Antibody Fv substitutions against ComG operon protein 7

The target is ComG operon protein 7 from Piscibacillus halophilus, or possibly one domain of it. Its site combines a helical stretch of acidic, polar and aromatic residues with a strand and short tail at the C-terminus.

Target sequence: MLIVSTYVLMVWHTENEHLEHIQLNNQQQTIQNLIETSLHEFYYSLDTLDIQYDEQSINFEYETGVATIYYSLNDEHTLKLKVTIQLSEEPNQIFEHHTHWNV

Starting Fv: VH: QVQLQQWGAGLLKPSETLSLTCAVYGVSSSRYRDYWIRQPPGKGLEWIGEIRRNGKTYYNPSLKSRVTISVDTSKNQFSLKLSSVTAADTAVYYCARLIFDVSSGSPDEYVIWGQGTMVTVSS VL: DIQMTQSPSSLSASVGDRVTITCRASQSVYFFLNWYQQKPGKAPKLLIYAISNLASGVPSRFSGSGSGTDFTLTISSLQPEDFATYYCQQINIRTSTFGQGTKLEIK

A model of the two together, with the target as the first chain:
């Protein structure tokens, strides 16, 4: 009865660890796509924005999540950017990406 | 559906000014970039410059001293002027609108081209 | 000014081959990079926008990748209609630059 078995439990545990790895990899790909897509949309939005030294933000909503871009002038020629990602499936987790653009 | 039509003189003498106009027809997303691009026969693509919805212009540094791009918003047209042409300016000239569309929640980007104008600068 | 150098300048390949075309920027690219296909006598066609995003109506055998100064267009299994010239385009806030092109020919 209890020989259903260390082997079966080991195989089941190993498969769960593999599934978690696949899910984490898919999540990372989704986060990366949201970062790239939101920065691309932000580029098109620059024509309508007044870029200042004080930090401002803009939101972009997609099926897989919400991206918020925080932007400010760091100096005369550098735009400092912080992208936060909130996944639709895990709304309590916030992922951050930091970058800068030469303007 | 968005369409671009371009026109202007295709045969110039050295030192003349190239003048091309591009008209935009149809409904356009507000997320776009209006470009002029050229391609000399048998050669690669060269970005000439662009004009933004707010009227701001950006030019290829190698052409900047000779290029003017302008917009007539009442006619939905934008134009290219390239002064002091030489044989090196012989090319097919395209206007284009690069559009980023997010209206469906599934972002996409596409480009609409003018039909192209072969411009020849004679000797 | 950012210079974009494509490699190779020309390439011969057979239907079914995996093809890789590279584009190198002279400085780090912080914005995005597009890929275009052009056939003789026609305007270029957008394939990939913002480094890795497949444009609508473009077959899934095309993919883009890269960061910093090095960018790659990949065709996973070459088809007869893929013989064309390919261009990368760097886009930043003030300028845009095309690579010199890569001509892909049938072997």
């Amino acid at each position: 009865m209890l020989i259903v078995s260390t082997y079966v439990l080991m195989v089941w545990h190993t498969e769960n660890e593999h599934l978690e790895h696949i899910q984490l990899n898919n999540q990372q790909q989704t986060i990366q796509n949201l970062i790239e897509t939101s920065l691309h949309e932000f580029y098109y939005s620059l024509d309508t924005l007044d870029i200042q030294y004080d930090e401002q933000s803009i939101n972009f909503e997609y099926e897989t999540g919400v991206a918020t871009i925080y932007y400010s002038l760091n100096d005369e020629h550098t735009l400092k950017l912080k992208v936060t990602i909130q996944l639709s499936e895990e709304p309590n987790q916030i992922f951050e990406h930091h970058t800068h653009w030469n303007v | 559906q968005v369409q671009l039509q371009q026109w202007g003189a295709g045969l110039l003498k050295p030192s003349e000014t190239l003048s091309l106009t591009c008209a935009v027809y149809g409904v356009s997303s507000s997320r776009y970039r209006d470009y002029w691009i050229r391609q000399p026969p048998g050669k690669g693509l060269e970005w000439i410059g662009e004009i933004r919805r707010n009227g701001k212009t950006y030019y290829n540094p190698s052409l900047k001293s000779r290029v003017t791009i302008s917009v007539d918003t009442s006619k939905n047209q934008f134009s290219l002027k390239l002064s002091s042409v030489t044989a090196a300016d012989t090319a097919v000239y395209y206007c284009a609108r690069l559009i980023f569309d997010v209206s469906s929640g599934s972002p996409d980007e596409y480009v609409i081209w003018g039909q192209g104008t072969m411009v020849t600068v004679s000797s | 000014d950012i210079q974009m150098t494509q490699s190779p300048s020309s390439l011969s390949a057979s239907v079914g081959d995996r093809v890789t075309i590279t584009c190198r920027a002279s400085q780090s690219v912080y914005f995005f990079l597009n890929w275009y296909q052009q056939k003789p006598g026609k305007a270029p066609k957008l394939l990939i926008y913002a480094i890795s995003n497949l444009a609508s109506g473009v077959p899934s055998r095309f993919s883009g990748s890269g960061s910093g100064t090095d960018f790659t267009l990949t065709i996973s299994s070459l088809q007869p209609e893929d013989f064309a010239t390919y261009y990368c385009q760097q886009i930043n806030i003030r300028t845009s630059t095309f690579g010199q092109g890569t001509k892909l020919e049938i072997k």

The heavy and light chains are called HC and LC, and numbering runs sequentially along each chain. All structures and effects described here are computed predictions, not measurements, and may not reflect real binding.

The helical part of the site spans target N33 to D47, and the C-terminal part target T99 to V103. Each design is built on and compared with the incumbent, the best design so far, which is initially the starting Fv.

Under HC R33Y, in CDR-H1, the predicted affinity moves downward. The arginine lies against target Y43 and Y44, hydrogen-bonds to the backbone and side chain of Y43, and forms a salt bridge with target D47. Tyrosine keeps the packing and the backbone bond but loses the other polar contacts, suggesting that a ring cannot replace arginine's charge and hydrogen bonding. The starting Fv remains the incumbent.

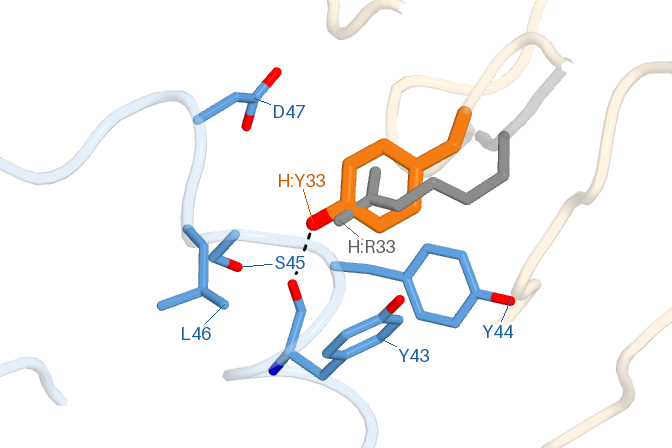
HC R33Y beside target Y43 to D47, with the old side chain in gray, the new one in orange and target residues in blue. Here and below, any dashes link polar atoms that lie close in one sampled model; the text goes by what most predictions agree on, which may be fewer bonds.

Here LC Y30D, in CDR-L1, is examined, and predicted binding is enhanced by it. The tyrosine's contact is a hydrogen bond from its own backbone to target W101. Aspartate instead rests against W101 and hydrogen-bonds to the backbone of target N102. A short hydrogen-bond acceptor may suit the exposed edge of this strand better than a large ring. This design becomes the incumbent.

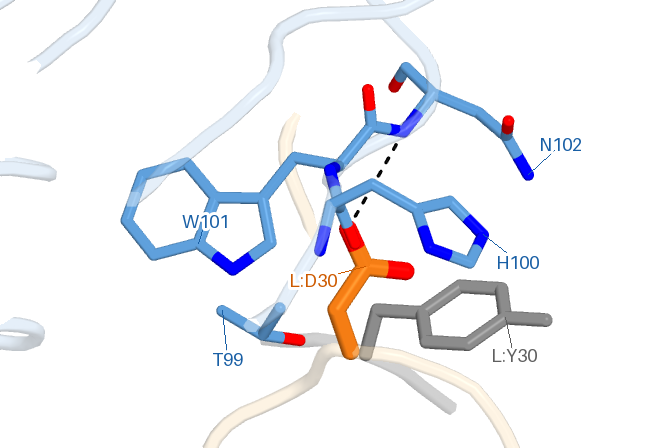
LC Y30D with target T99, H100, W101 and N102.

The model suggests that LC N92D, in CDR-L3, has little effect on recognition of the target. Asparagine and aspartate each only graze target Y43, so the added charge has no evident partner. The substitution is not kept.

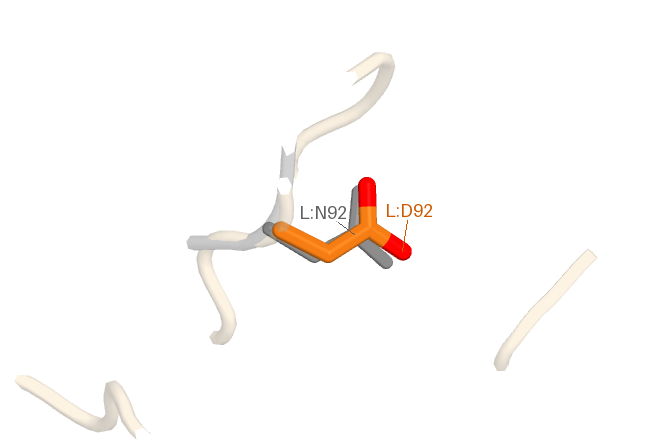
LC N92D, with no target residue near enough to be drawn.

With HC Y35I, in CDR-H1, predicted binding is roughly preserved. The tyrosine just brushes target Y43, and isoleucine makes no lasting contact. LC F32 also leaves target L39, but neither contact seems to matter much. The incumbent stands.

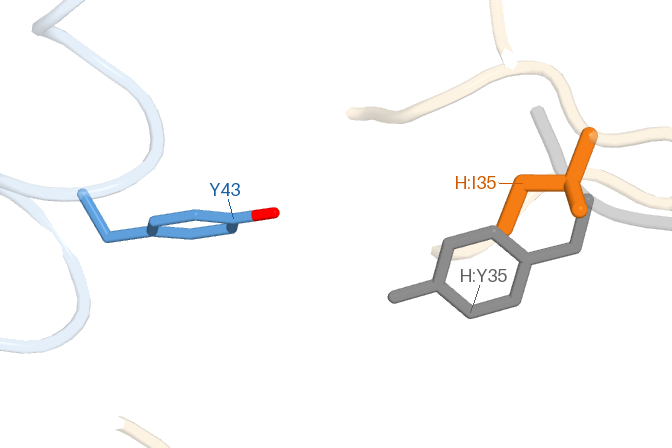
HC Y35I near target Y43.

In the event of HC G105D, in CDR-H3, affinity is expected to increase. Glycine sits at the fringe of target Y62 and E63, and aspartate brings a like charge close to E63, while LC F32 loses its contact with target L39. These contacts do not explain the gain. The substitution joins LC Y30D in the incumbent.

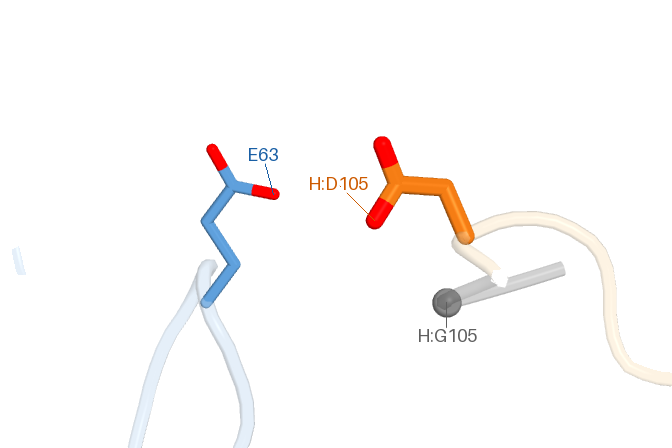
HC G105D near target E63, with the old binder superimposed on the new pose.

Under HC F100I, also in CDR-H3, the predicted affinity falls steeply. Phenylalanine packs across target H40, E41 and Y44, whereas isoleucine no longer reaches E41. HC R31 also stops packing against E41 and Y44, and new contacts elsewhere do not compensate. The broad, flat ring probably covers this helical surface in a way a branched side chain cannot, and it stays.

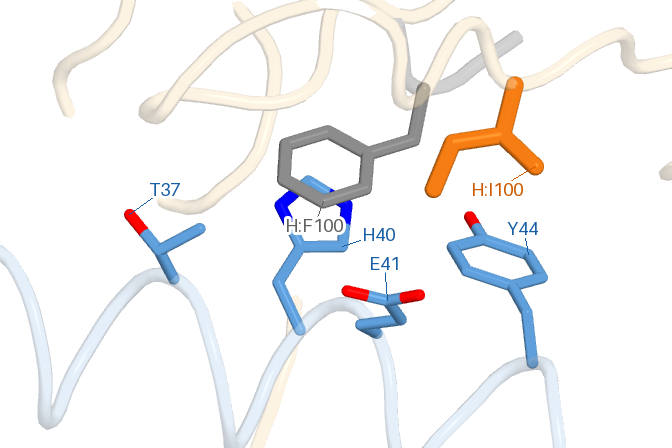
HC F100I with target T37, H40, E41 and Y44.

The next design, LC D30F/F32L, changes CDR-L1, and predicted binding is greatly diminished by it. Phenylalanine at LC 30 adds target H100 to the packing on W101. Leucine at LC 32 keeps the old ring's contacts with target H40 and Y43 and adds Y44. Wider contact is therefore no guarantee of a better design, though the loss cannot be assigned to either substitution. Neither is kept.

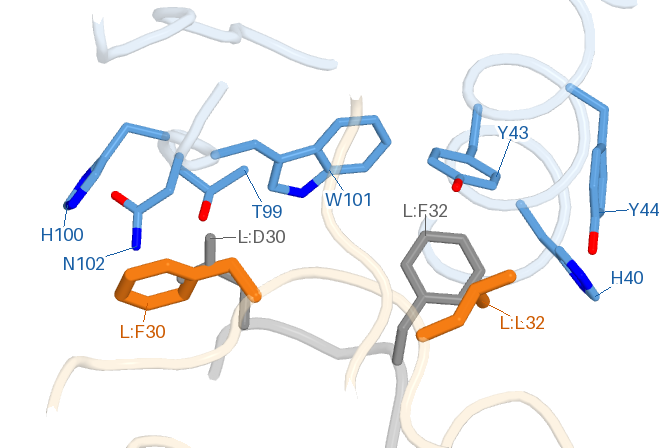
LC D30F/F32L with target H40, Y43, Y44 and T99 to N102.

The model suggests that LC N53R/N92L, in CDR-L2 and CDR-L3, enhances recognition. The asparagines at LC 53 and 92 hardly reach target E36 and Y43, respectively. Arginine now forms a salt bridge with E36, and leucine packs against target W101. LC D30 gains a hydrogen bond to W101 and the LC I91 backbone one to Y43, while LC F31 leaves W101. Charge pairing and covering the indole are both plausible contributors, but their shares are unknown. Both substitutions enter the incumbent.

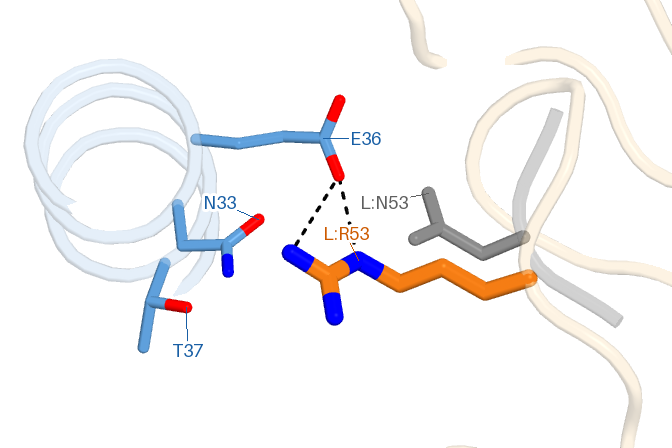
LC N53R with target N33, E36 and T37.

With HC R33F/L98S, in CDR-H1 and CDR-H3, predicted binding is much weaker. In this incumbent, HC R33 has no salt bridge to target D47 but still hydrogen-bonds to the backbone of target Y43. Phenylalanine keeps the packing on target Y43 and Y44 and cannot supply that bond. Serine hydrogen-bonds to Y44, which the leucine only skims, yet this does not rescue the pair. The incumbent is retained.

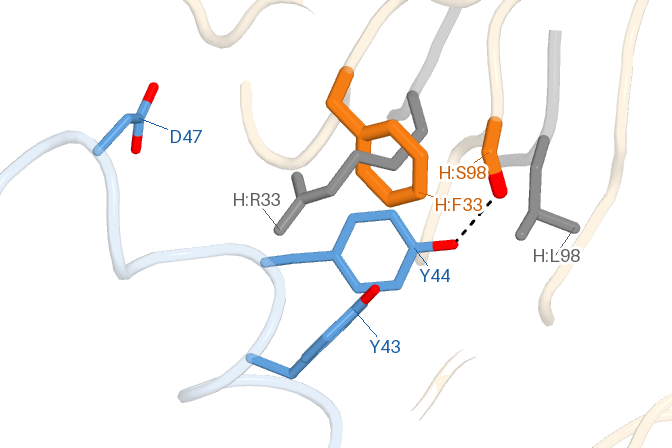
HC R33F/L98S with target Y43, Y44 and D47.

In the event of HC R33F alone, affinity is expected to decrease sharply, so this substitution could account for the preceding loss. The ring again packs without bonding to the target Y43 backbone. HC Y58 picks up target D47, but HC R52 loses its packing there, HC N54 its bond to the D47 backbone, and HC E109 its bond to target H40. Arginine seems to support a wider polar network, and it stays.

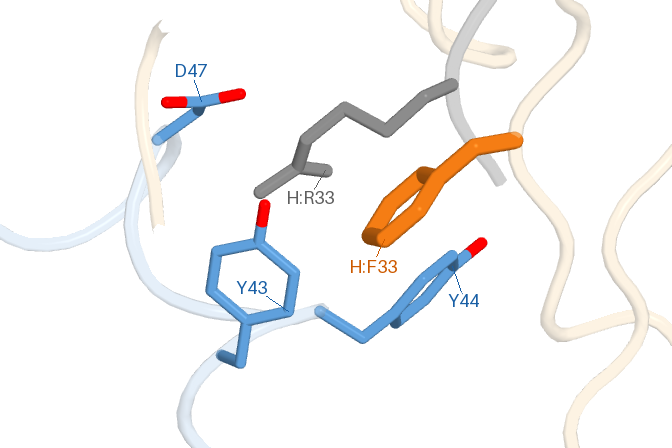
HC R33F with target Y43, Y44 and D47.

Under LC L92F, in CDR-L3, the predicted affinity scarcely moves. Both side chains pack against target W101. LC R53 gains a hydrogen bond to target T37, while LC I91 loses its packing on target Y43. The position appears to accept either hydrophobic shape, and the incumbent keeps leucine.

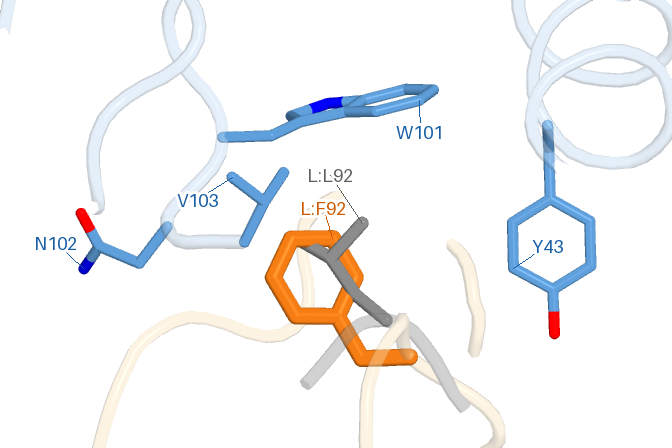
LC L92F with target Y43, W101, N102 and V103.

Here HC E109I, in CDR-H3, is examined, and predicted binding is diminished by it. Glutamate hydrogen-bonds to target H40 and Y44, whereas isoleucine has no polar group and only grazes H40. The loop gains contacts at target T37 and Y62, but HC R52 and N54 lose contacts with target D47. These polar rings probably favor a hydrogen-bonding partner, and glutamate is retained.

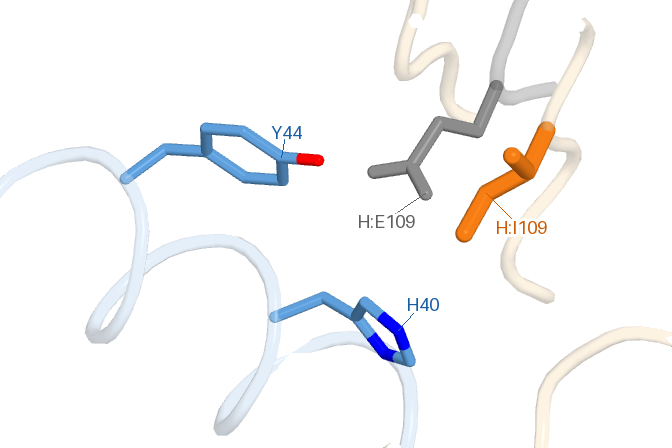
HC E109I with target H40 and Y44.

The model suggests that HC L98Y, in CDR-H3, hinders recognition. Tyrosine makes no more contact with target Y44 than leucine does. Despite some new contacts elsewhere, LC F31 comes away from target E36 and H40, and LC L92 from target W101. The added bulk may shift how the Fv sits on the site. The incumbent stands.

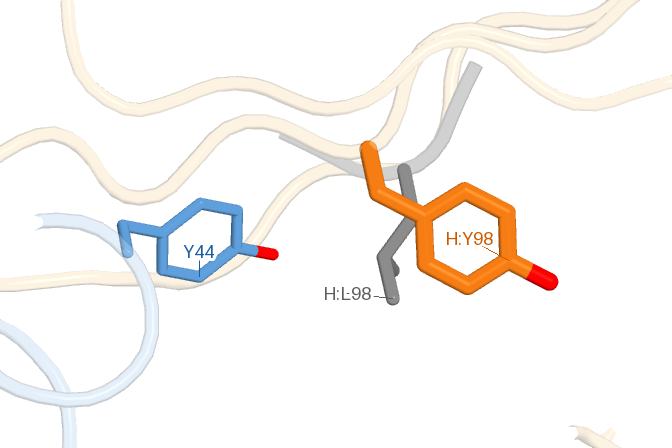
HC L98Y near target Y44.

With HC S106E/Y110S, both in CDR-H3, predicted binding is largely preserved. Neither original residue contacts the target consistently. Glutamate just reaches target N33 and T37, and the new serine stays clear. The HC D105 backbone gains hydrogen bonds to N33 and T37, and HC R31 loses packing on target E41, with no clear net benefit. The pair is not kept.

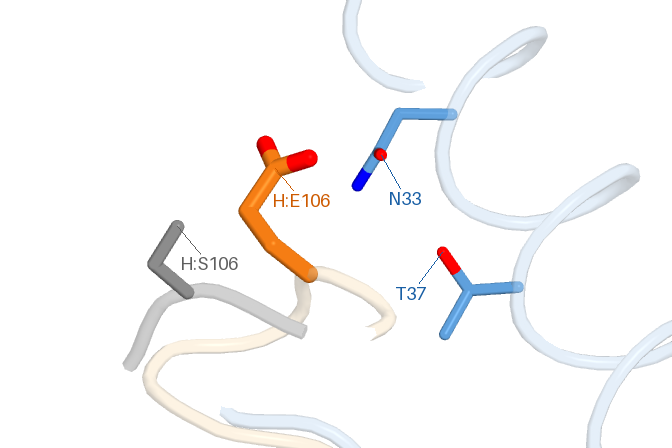
HC S106E with target N33 and T37.

In the event of LC R94T, in CDR-L3, affinity is expected to stay about level. Arginine packs against target V103 and hydrogen-bonds to its backbone, while threonine has no lasting contact. A bond to the very end of the target chain may be worth little, since termini are often mobile. The incumbent is unchanged.

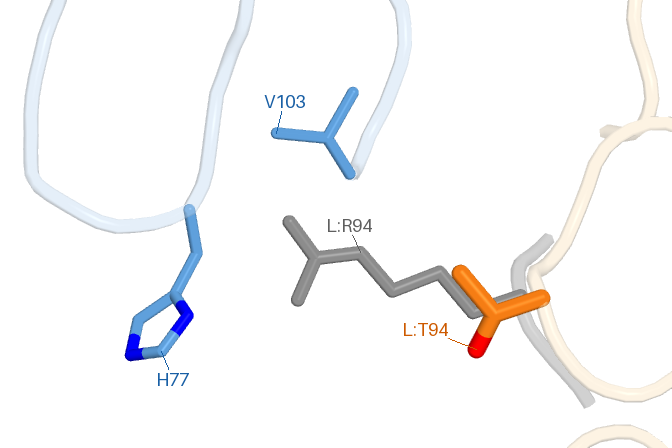
LC R94T with target H77 and V103.

Under LC D30I, in CDR-L1, the predicted affinity drops markedly. Aspartate packs against and hydrogen-bonds to target W101, whereas isoleucine merely brushes target T99 and H100. LC L92 also loses W101, and the LC I91 backbone its bond to target Y43. Together with the tyrosine and phenylalanine designs, this points to a preference for a small polar side chain. Aspartate stays.

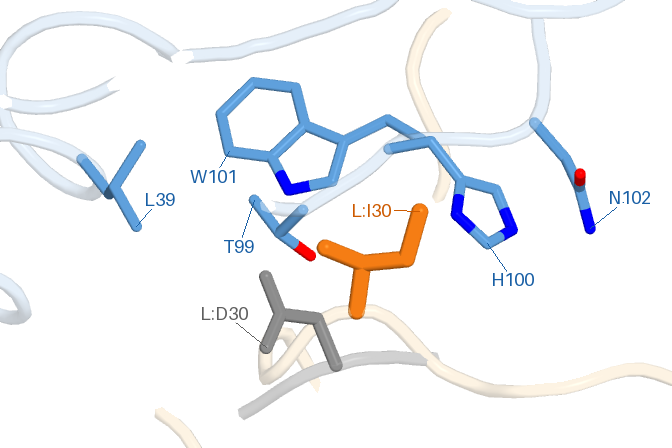
LC D30I with target L39 and T99 to N102.

Here HC R33F is combined with LC I93G, in CDR-L3, and predicted binding is diminished. Phenylalanine again lacks the bond to the target Y43 backbone, and the bonds from HC N54 to target D47 and HC E109 to target H40 disappear. Glycine gives up isoleucine's packing on target N102 and only skims Y43. The loss is milder than with HC R33F alone, for no reason clear from the contacts. Neither substitution is kept.

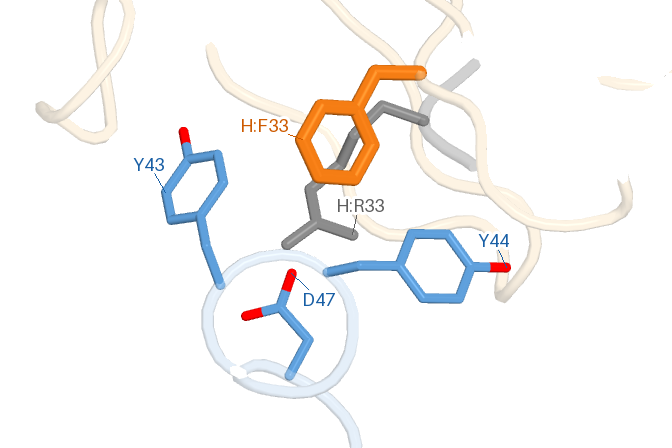
HC R33F, from the design with LC I93G, beside target Y43, Y44 and D47.

The best design overall carries HC G105D and LC Y30D/N53R/N92L. It is predicted to bind far better than the starting Fv, and its interface is modelled with confidence.

Final Fv: VH: QVQLQQWGAGLLKPSETLSLTCAVYGVSSSRYRDYWIRQPPGKGLEWIGEIRRNGKTYYNPSLKSRVTISVDTSKNQFSLKLSSVTAADTAVYYCARLIFDVSSDSPDEYVIWGQGTMVTVSS VL: DIQMTQSPSSLSASVGDRVTITCRASQSVDFFLNWYQQKPGKAPKLLIYAISRLASGVPSRFSGSGSGTDFTLTISSLQPEDFATYYCQQILIRTSTFGQGTKLEIK

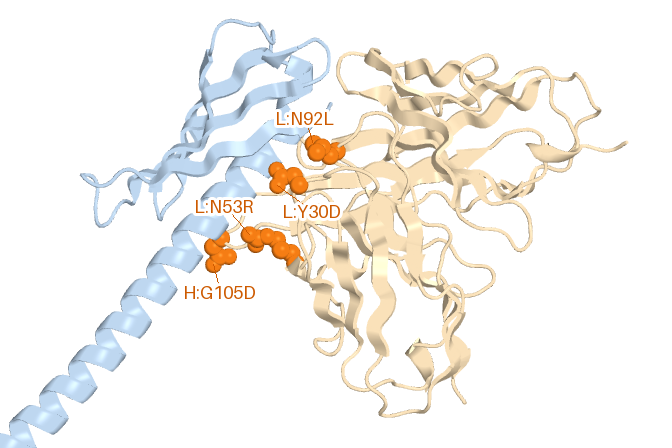
The final complex, with the target in pale blue, the binder in pale orange and side chains that differ from the start as orange spheres.

The predictions favor a binder that grips the helix around target H40, Y43 and Y44 while also engaging target W101. On the helix they favor arginine at HC 33 for packing and hydrogen bonding, a flat aromatic ring at HC 100, and glutamate at HC 109 to bond with H40 and Y44. Arginines at HC 31, HC 52 and LC 53 pair with target E41, D47 and E36, respectively, though their individual value is untested.

Beside target W101, the predictions favor aspartate at LC 30 and accept leucine or phenylalanine at LC 92. Aspartate is also preferred to glycine at HC 105, without an evident reason, while HC 35, 106 and 110 and LC 94 tolerate the changes tried. The substitutions to avoid are aromatics at HC 33, isoleucine at HC 100 or 109, tyrosine at HC 98, and bulky hydrophobic side chains at LC 30.